Shaping a minibinder against an antibiotic biosynthesis monooxygenase

The target is an antibiotic biosynthesis monooxygenase from Rhodobacterales, or possibly one domain of it, and the site lies across two helical stretches and their neighboring loops.

Target sequence: MRCVTITYEYEGDDMVWVANCEAFINAVGNDPGAAGFSYQVAVADDGITRVHWGRWNSDAVLRHVQAQEYFKTFDAKLRQMADGPLTTITGEMRDHTDDWHARAPDAAYPDPSLPE

Starting binder, 69 residues: SLEVVMIRPSKKKDTWVVLVKVDGIIWAYEVEGLSITIVINGTTYRLFFRRDEDGELVLESIEEEPASQ

Here is the predicted structure of the unmutated complex.
């Protein structure tokens, strides 16, 4: 399983960044061919640095996602939004825990993105 | 087709946030003047705005460019 981390600075409007990231994540979620592709975005504690994590279970899944128009749109937007260079680190995923929903399906975690 | 679903001031000076919906997906753009050219899913759109009496940015027209040759 391969992975990527992308970091960059963003000083624009937060709604612009959130909406564009959600557009990509929703498009991935609606694409059956992207089932082996996982993607996460975060805001660092400095409020400026943005971190993206991606992973895919095969090269074919990555090639599928990269060929999609929603990926090309997001890639162009990301390059436009960033206030400086993108730092990209690729690698092999060696280990991970299960998703938090799988580990604590009935426990409430303080996560504002989850239903109340 | 493209629908403008929100226009509001950006945190950047003299800038507006414009949210557009294309095929059920919302994308966001920052506009510094009265027009912007955007590309979504390979289609190019030109959005034209005006200022109303209260100084608010209002959508005036949308142009979709012909398919690339």
């Amino acid at each position: 399983m391969r992975c990527v981390t992308i970091t960059y600075e963003y000083e624009g409007d937060d709604m612009v960044w959130v909406a564009n990231c959600e557009a990509f994540i929703n498009a991935v979620g609606n694409d059956p061919g992207a089932a082996g592709f996982s993607y996460q975005v975060a805001v660092a504690d400095d409020g400026i640095t943005r971190v993206h994590w991606g992973r895919w279970n095969s090269d074919a899944v990555l090639r599928h996602v990269q060929a999609q128009e929603y990926f090309k749109t997001f890639d162009a937007k990301l390059r436009q939004m960033a206030d400086g260079p993108l730092t990209t680190i690729t690698g092999e995923m060696r280990d991970h825990t299960d998703d938090w929903h799988a580990r604590a399906p009935d426990a409430a975690y303080p996560d504002p993105s989850l239903p109340e | 087709s493209l629908e403008v679903v929100m226009i509001r001031p950006s945190k950047k000076k003299d800038t507006w946030v414009v949210l557009v919906k294309v095929d059920g997906i919302i994308w966001a753009y920052e506009v510094e003047g009265l027009s912007i050219t955007i590309v979504i899913n390979g289609t190019t759109y030109r959005l034209f705005f005006r200022r109303d009496e209260d100084g608010e940015l209002v959508l005036e027209s949308i142009e979709e460019e012909p398919a690339s040759q």

On the target, an acidic loop from Y10 to D13 leads into a helix presenting M15, V16, A19, N20 and A23. The other helical stretch supplies E69, Y70, T73, F74, K77 and Q80, with D83 just beyond. The starting binder meets this surface mainly with its first three strands. Its R8 forms a salt bridge with target D13, its L19 rests against target M15, and its W27 lies among target A23, T73 and F74.

The structures here are all models, so every effect on binding is a prediction, not a measurement. Each variant makes one or more swaps in the binder and is compared with the baseline, the best design up to that point.

L19F, on the second strand, is predicted to be harmless but no help. The leucine contacts target M15, and the ring extends to target A19 as well. Binder K11 gains a hydrogen bond to the backbone of target G12, but binder M6 loses touch with M15, so gains and losses may cancel. The starting design remains the baseline.

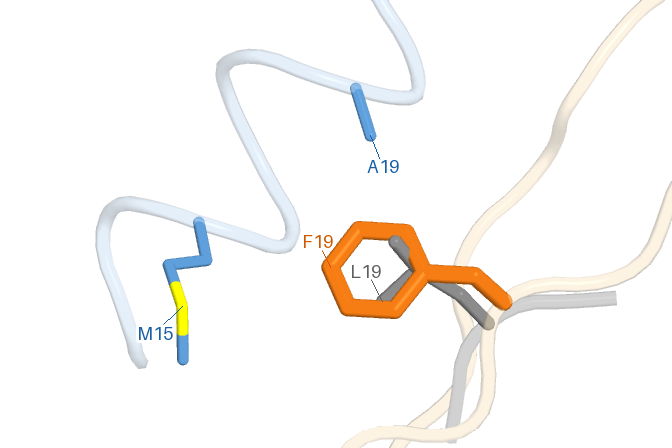
L19F beside target M15 and A19, with the old side chain in gray, the new one in orange and target residues in blue. Dashes in these pictures mark polar contacts in a single prediction; the discussion ignores those that don't recur across predictions.

R8A+E30M+N41D scores below the baseline, and the binder can no longer be placed reliably. Alanine cannot make the salt bridge from R8 to target D13, methionine replaces a glutamate lying against target V16, and aspartate adds an acid to a loop near target E69. Any of these could be responsible.

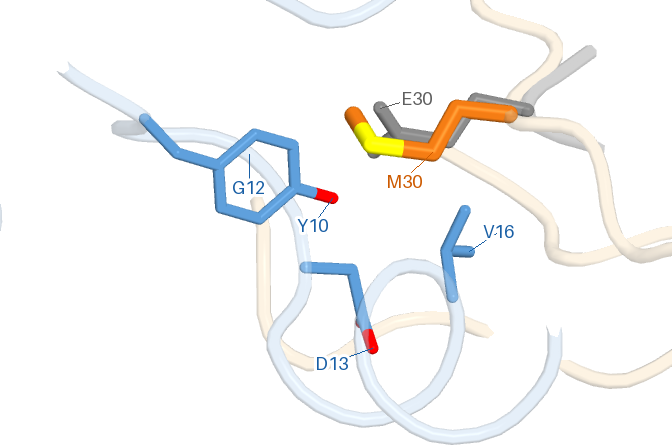
E30M with target Y10, G12, D13 and V16.

I25F+A28I+N41R is predicted to be harmful, also leaving the binding mode uncertain. In the baseline, binder A28 sits against target V16 while its backbone hydrogen-bonds to target N20 and K77. A branched side chain may not fit so close an approach, though the added bulk opposite target A23 or the loop arginine could also be at fault.

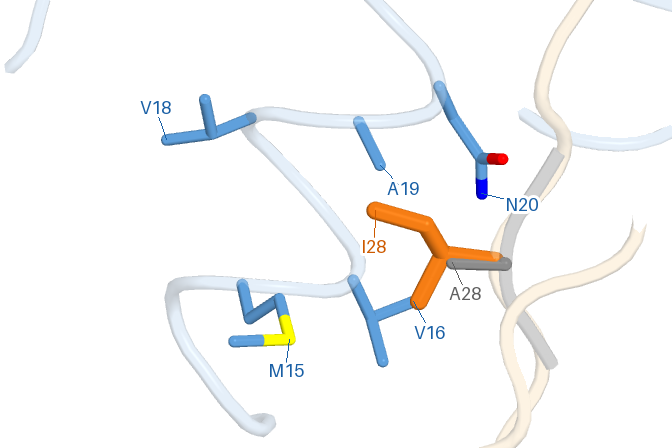
A28I, overlaid on the earlier design's pose, with target M15, V16, V18, A19 and N20.

V17A+L19M+V39H scores above the starting design and becomes the baseline. The alanine gives up most of the valine's contact with target D13 and V16, the methionine still meets target M15, and the histidine, like its predecessor, only grazes target T73. These contacts do not explain the gain, and no one swap can claim it.

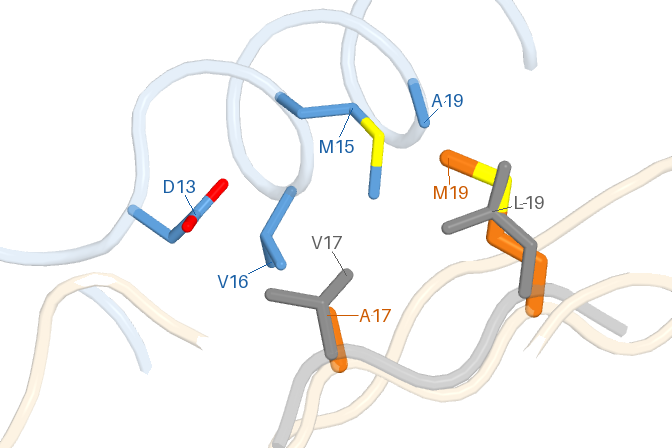
V17A+L19M with target D13, M15, V16 and A19.

With G42K, the design is predicted to bind more tightly, and the swap is kept. The glycine in this binder loop hardly reaches target E69, whereas lysine lies against it. A positive side chain plausibly suits that acid, although no salt bridge appears in the model.

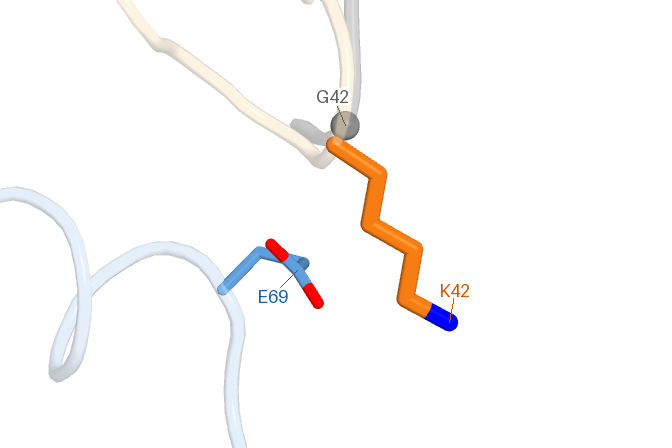
G42K next to target E69.

R8E+I25V+K42R scores far below the baseline. The salt bridge to target D13 disappears, and the binder's contacts with target A23 and E69 become marginal. Binder S10 and E30 gain hydrogen bonds to D13, but E30 also brings its negative charge close to that aspartate. Reversing the charge at position 8, opposite an acidic loop, is the natural suspect, though it is not tested alone.

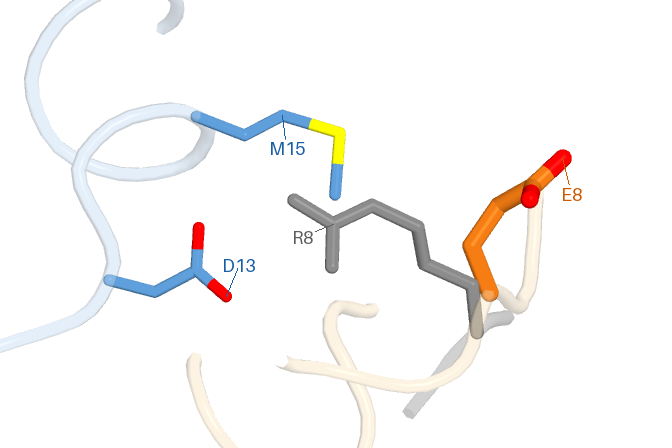
R8E with target D13 and M15.

S35E+N41Y+K42G is predicted to bind more weakly. The tyrosine extends the asparagine's contact with target E69 to Y70 and adds a backbone hydrogen bond to target T73, while binder W27 loses Y70. Glycine trades the lysine's contact with E69 for a backbone hydrogen bond, and position 35 makes no lasting contact either way. Undoing the helpful G42K may account for the drop.

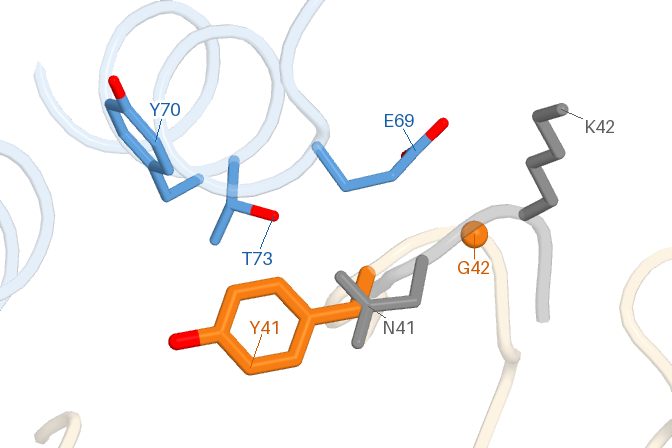
N41Y+K42G with target E69, Y70 and T73.

M19F+I25V+N41Y scores far above the baseline and replaces it. The methionine has been only brushing target M15 and A19, and phenylalanine settles against both, plus V16. Valine maintains the contact with target A23. The tyrosine again meets target E69, Y70 and T73, and binder W27 again gives up Y70, but this time binder K42 is still present. Elsewhere, binder K12 gains a salt bridge to target D83, and binder E30 a hydrogen bond to the backbone of target D13. Fuller coverage of both helical stretches probably contributes, but this comparison cannot divide the credit.

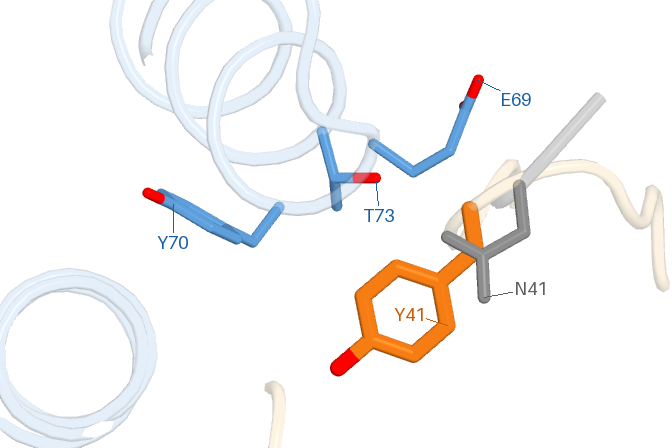
N41Y with target E69, Y70 and T73.

P9N+S10A+A17L is predicted to be very harmful, and no dependable complex emerges. All three original residues sit at the fringe of target D13, with A17 also near target V16. Losing the proline may loosen the end of the binder's first strand, or leucine may crowd the interface, but both are guesses.

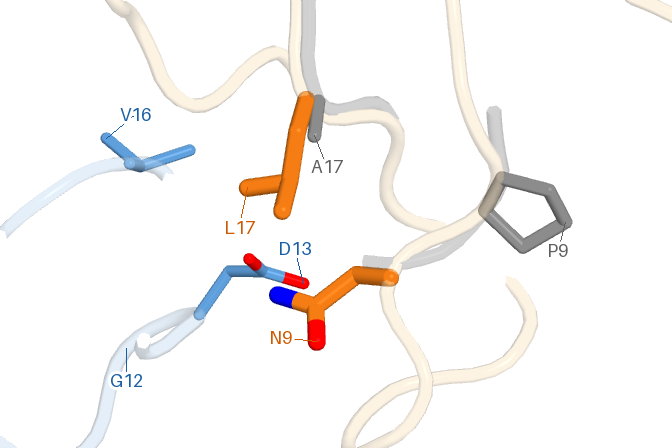
A17L+P9N, overlaid on the earlier design's pose, with target G12, D13 and V16.

S10L alone scores far below the baseline. Leucine makes more contact with target D13 than serine does, and binder R8 picks up target M15. However, binder K11 loses its backbone hydrogen bond to D13, and binder K12 loses both target G12 and the salt bridge to D83. A bulky hydrophobe against an aspartate seems to dislodge the neighboring lysines, costing more than the new contacts return.

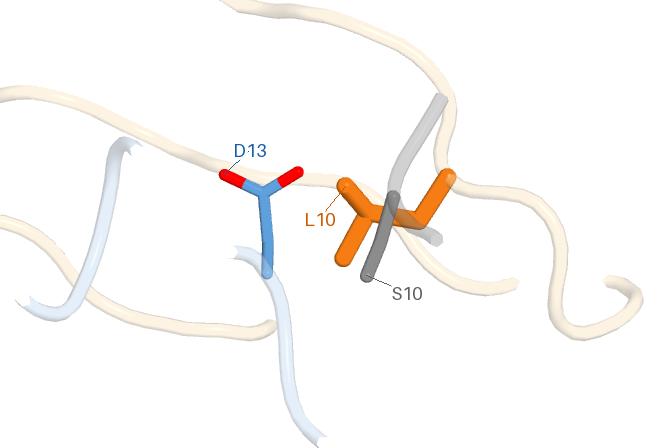
S10L beside target D13.

I26L+W27Q+H39L is predicted to bind much more weakly. The tryptophan spans target N20, A23, T73, F74 and K77, whereas glutamine offers only a hydrogen bond to K77. L26 reaches target A19, but binder F19 and V25 lose A19 and A23 respectively, and L39 has no stable partner. New polar contacts around the target's acidic loop do not compensate. Removing the large ring is the likeliest cause, with the other swaps possibly contributing.

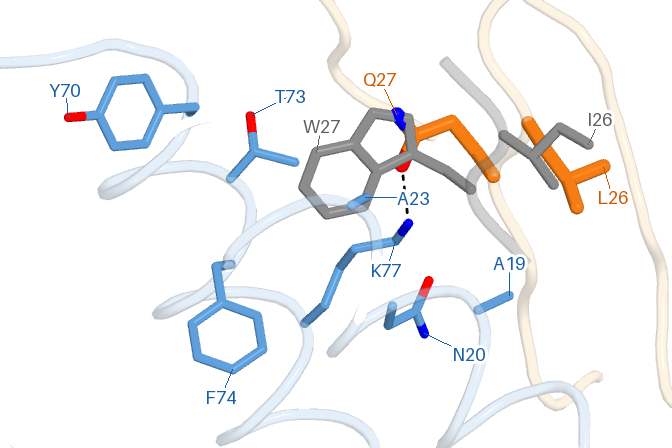
W27Q+I26L with target A19, N20, A23, Y70, T73, F74 and K77.

F19M scores below the baseline. Methionine retains target M15 but lets go of V16 and A19, and binder W27 slips off target K77. This isolates one part of the earlier M19F+I25V+N41Y gain: here the broad ring appears to cover the hydrophobic patch better than a flexible chain. Since L19F was neutral at the start, the benefit may depend on the surrounding residues or on which side chain is replaced.

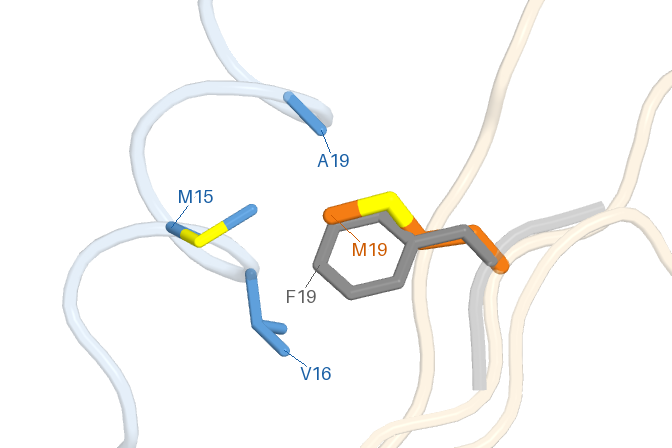
F19M with target M15, V16 and A19.

H39F, on the fourth strand, is predicted to be harmful. Both rings merely skim target T73, so the contacts offer no explanation. Histidine's polarity may suit this edge of the interface, or it may matter within the binder itself.

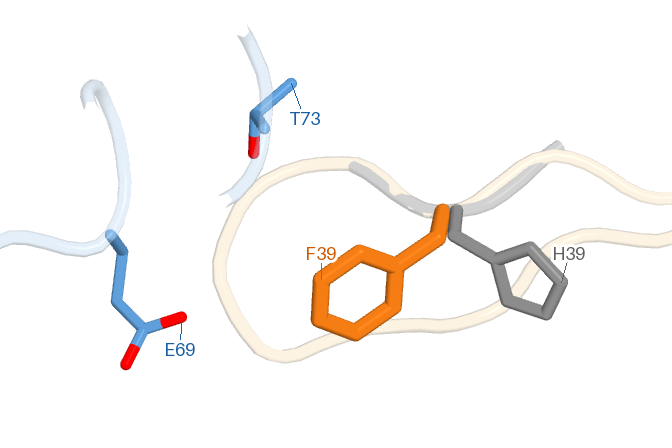
H39F with target E69 and T73.

S10K+A17H+K42W scores far below the baseline, with no trustworthy placement on the target. It enlarges two small residues near target D13 and replaces the lysine beside target E69 with a bulky, neutral ring. Crowding would fit the results of S10L and of the A17L combination, but the three effects cannot be separated.

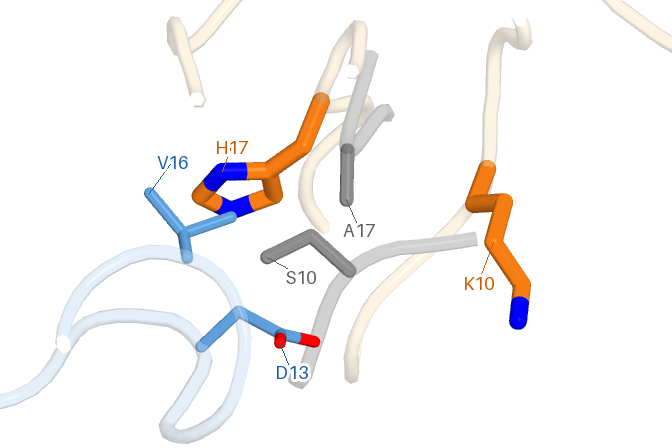
S10K+A17H, overlaid on the earlier design's pose, with target D13 and V16.

Y29D is predicted to bind more tightly and becomes the new baseline. The tyrosine on the third strand simply leans against target K77, while aspartate forms a salt bridge with it. At this positive spot on a largely acidic site, a matching charge appears to be worth more than aromatic bulk.

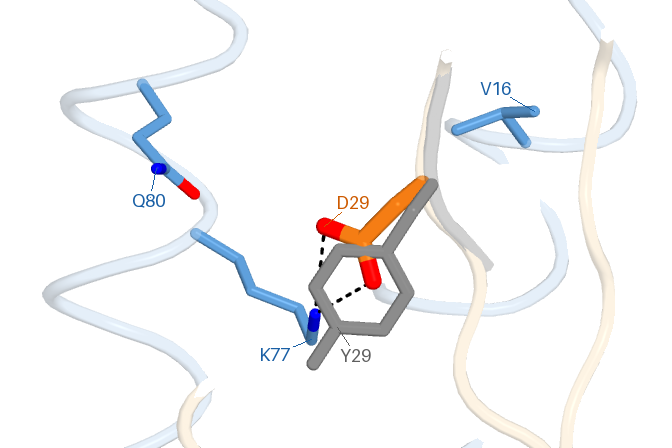
Y29D with target V16, K77 and Q80.

K11E scores level with the baseline and is not carried forward. The binder's lysine contacts target G12. The glutamate instead lies against target D13 and makes a backbone hydrogen bond to it, but also puts two negative charges close together. Those effects may offset each other.

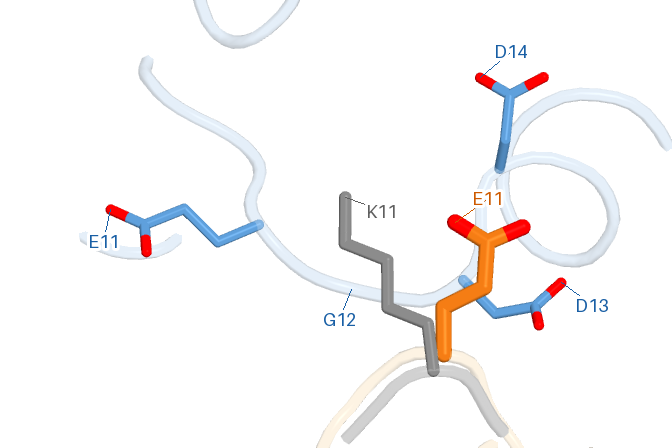
Binder swap K11E with target E11, G12, D13 and D14.

W27Y is predicted to be very harmful. Tyrosine keeps target A23 and T73 but loses N20, F74 and K77, and the new contacts made by binder K11, D29 and E30 do not make up for it. As a single swap, this supports the reading of W27Q: the position seems to need the full breadth of tryptophan to bridge the two helical stretches.

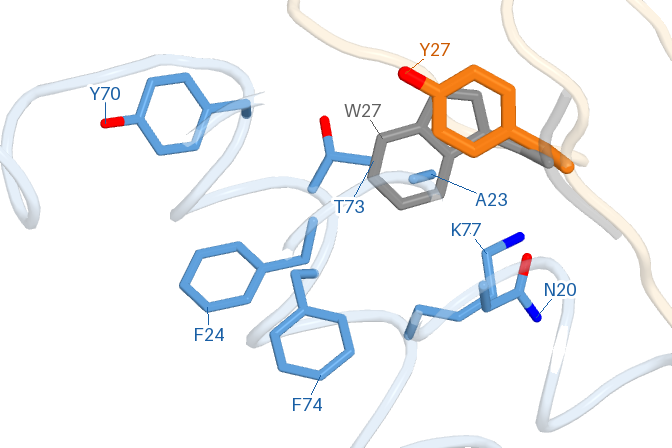
W27Y with target N20, A23, F24, Y70, T73, F74 and K77.

The best design overall is the baseline reached with Y29D. It differs from the start by V17A+L19F+I25V+Y29D+V39H+N41Y+G42K, scores far above it, and has a confidently modeled interface.

Final binder: SLEVVMIRPSKKKDTWAVFVKVDGVIWADEVEGLSITIHIYKTTYRLFFRRDEDGELVLESIEEEPASQ

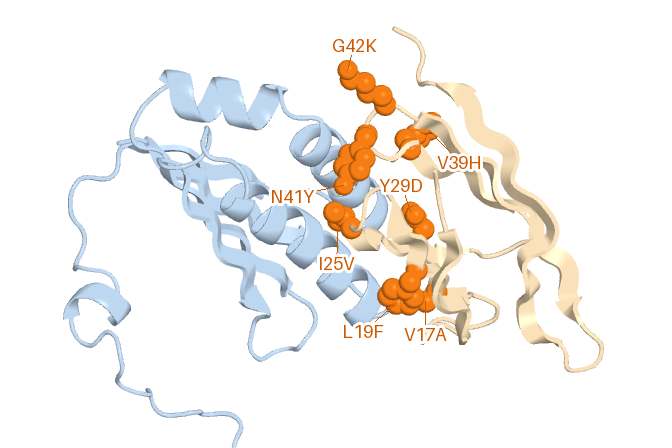
The final complex, with the target in pale blue, the binder in pale orange and side chains that differ from the start as orange spheres.

The predictions favor a binder with an aromatic center: tryptophan at position 27 between the target's helical stretches, and phenylalanine at 19 over target M15, V16 and A19. Around it they favor complementary charges, with aspartate at 29 for target K77 and lysine at 42 beside target E69. Binder R8 and K12, paired with target D13 and D83, fit that pattern, though neither is tested alone. The same caution applies to tyrosine at 41 against target E69, Y70 and T73, and to valine at 25 against target A23.

Position 10 does best with its small serine, position 39 prefers histidine to phenylalanine, and position 11 tolerates either charge. The clearest things to avoid are a smaller side chain at 27 and a bulky hydrophobe at 10. On the weaker evidence of combined swaps, the predictions also favor keeping the positive charge at 8 and leaving alanine at 17 and 28, where the binder runs close to target V16.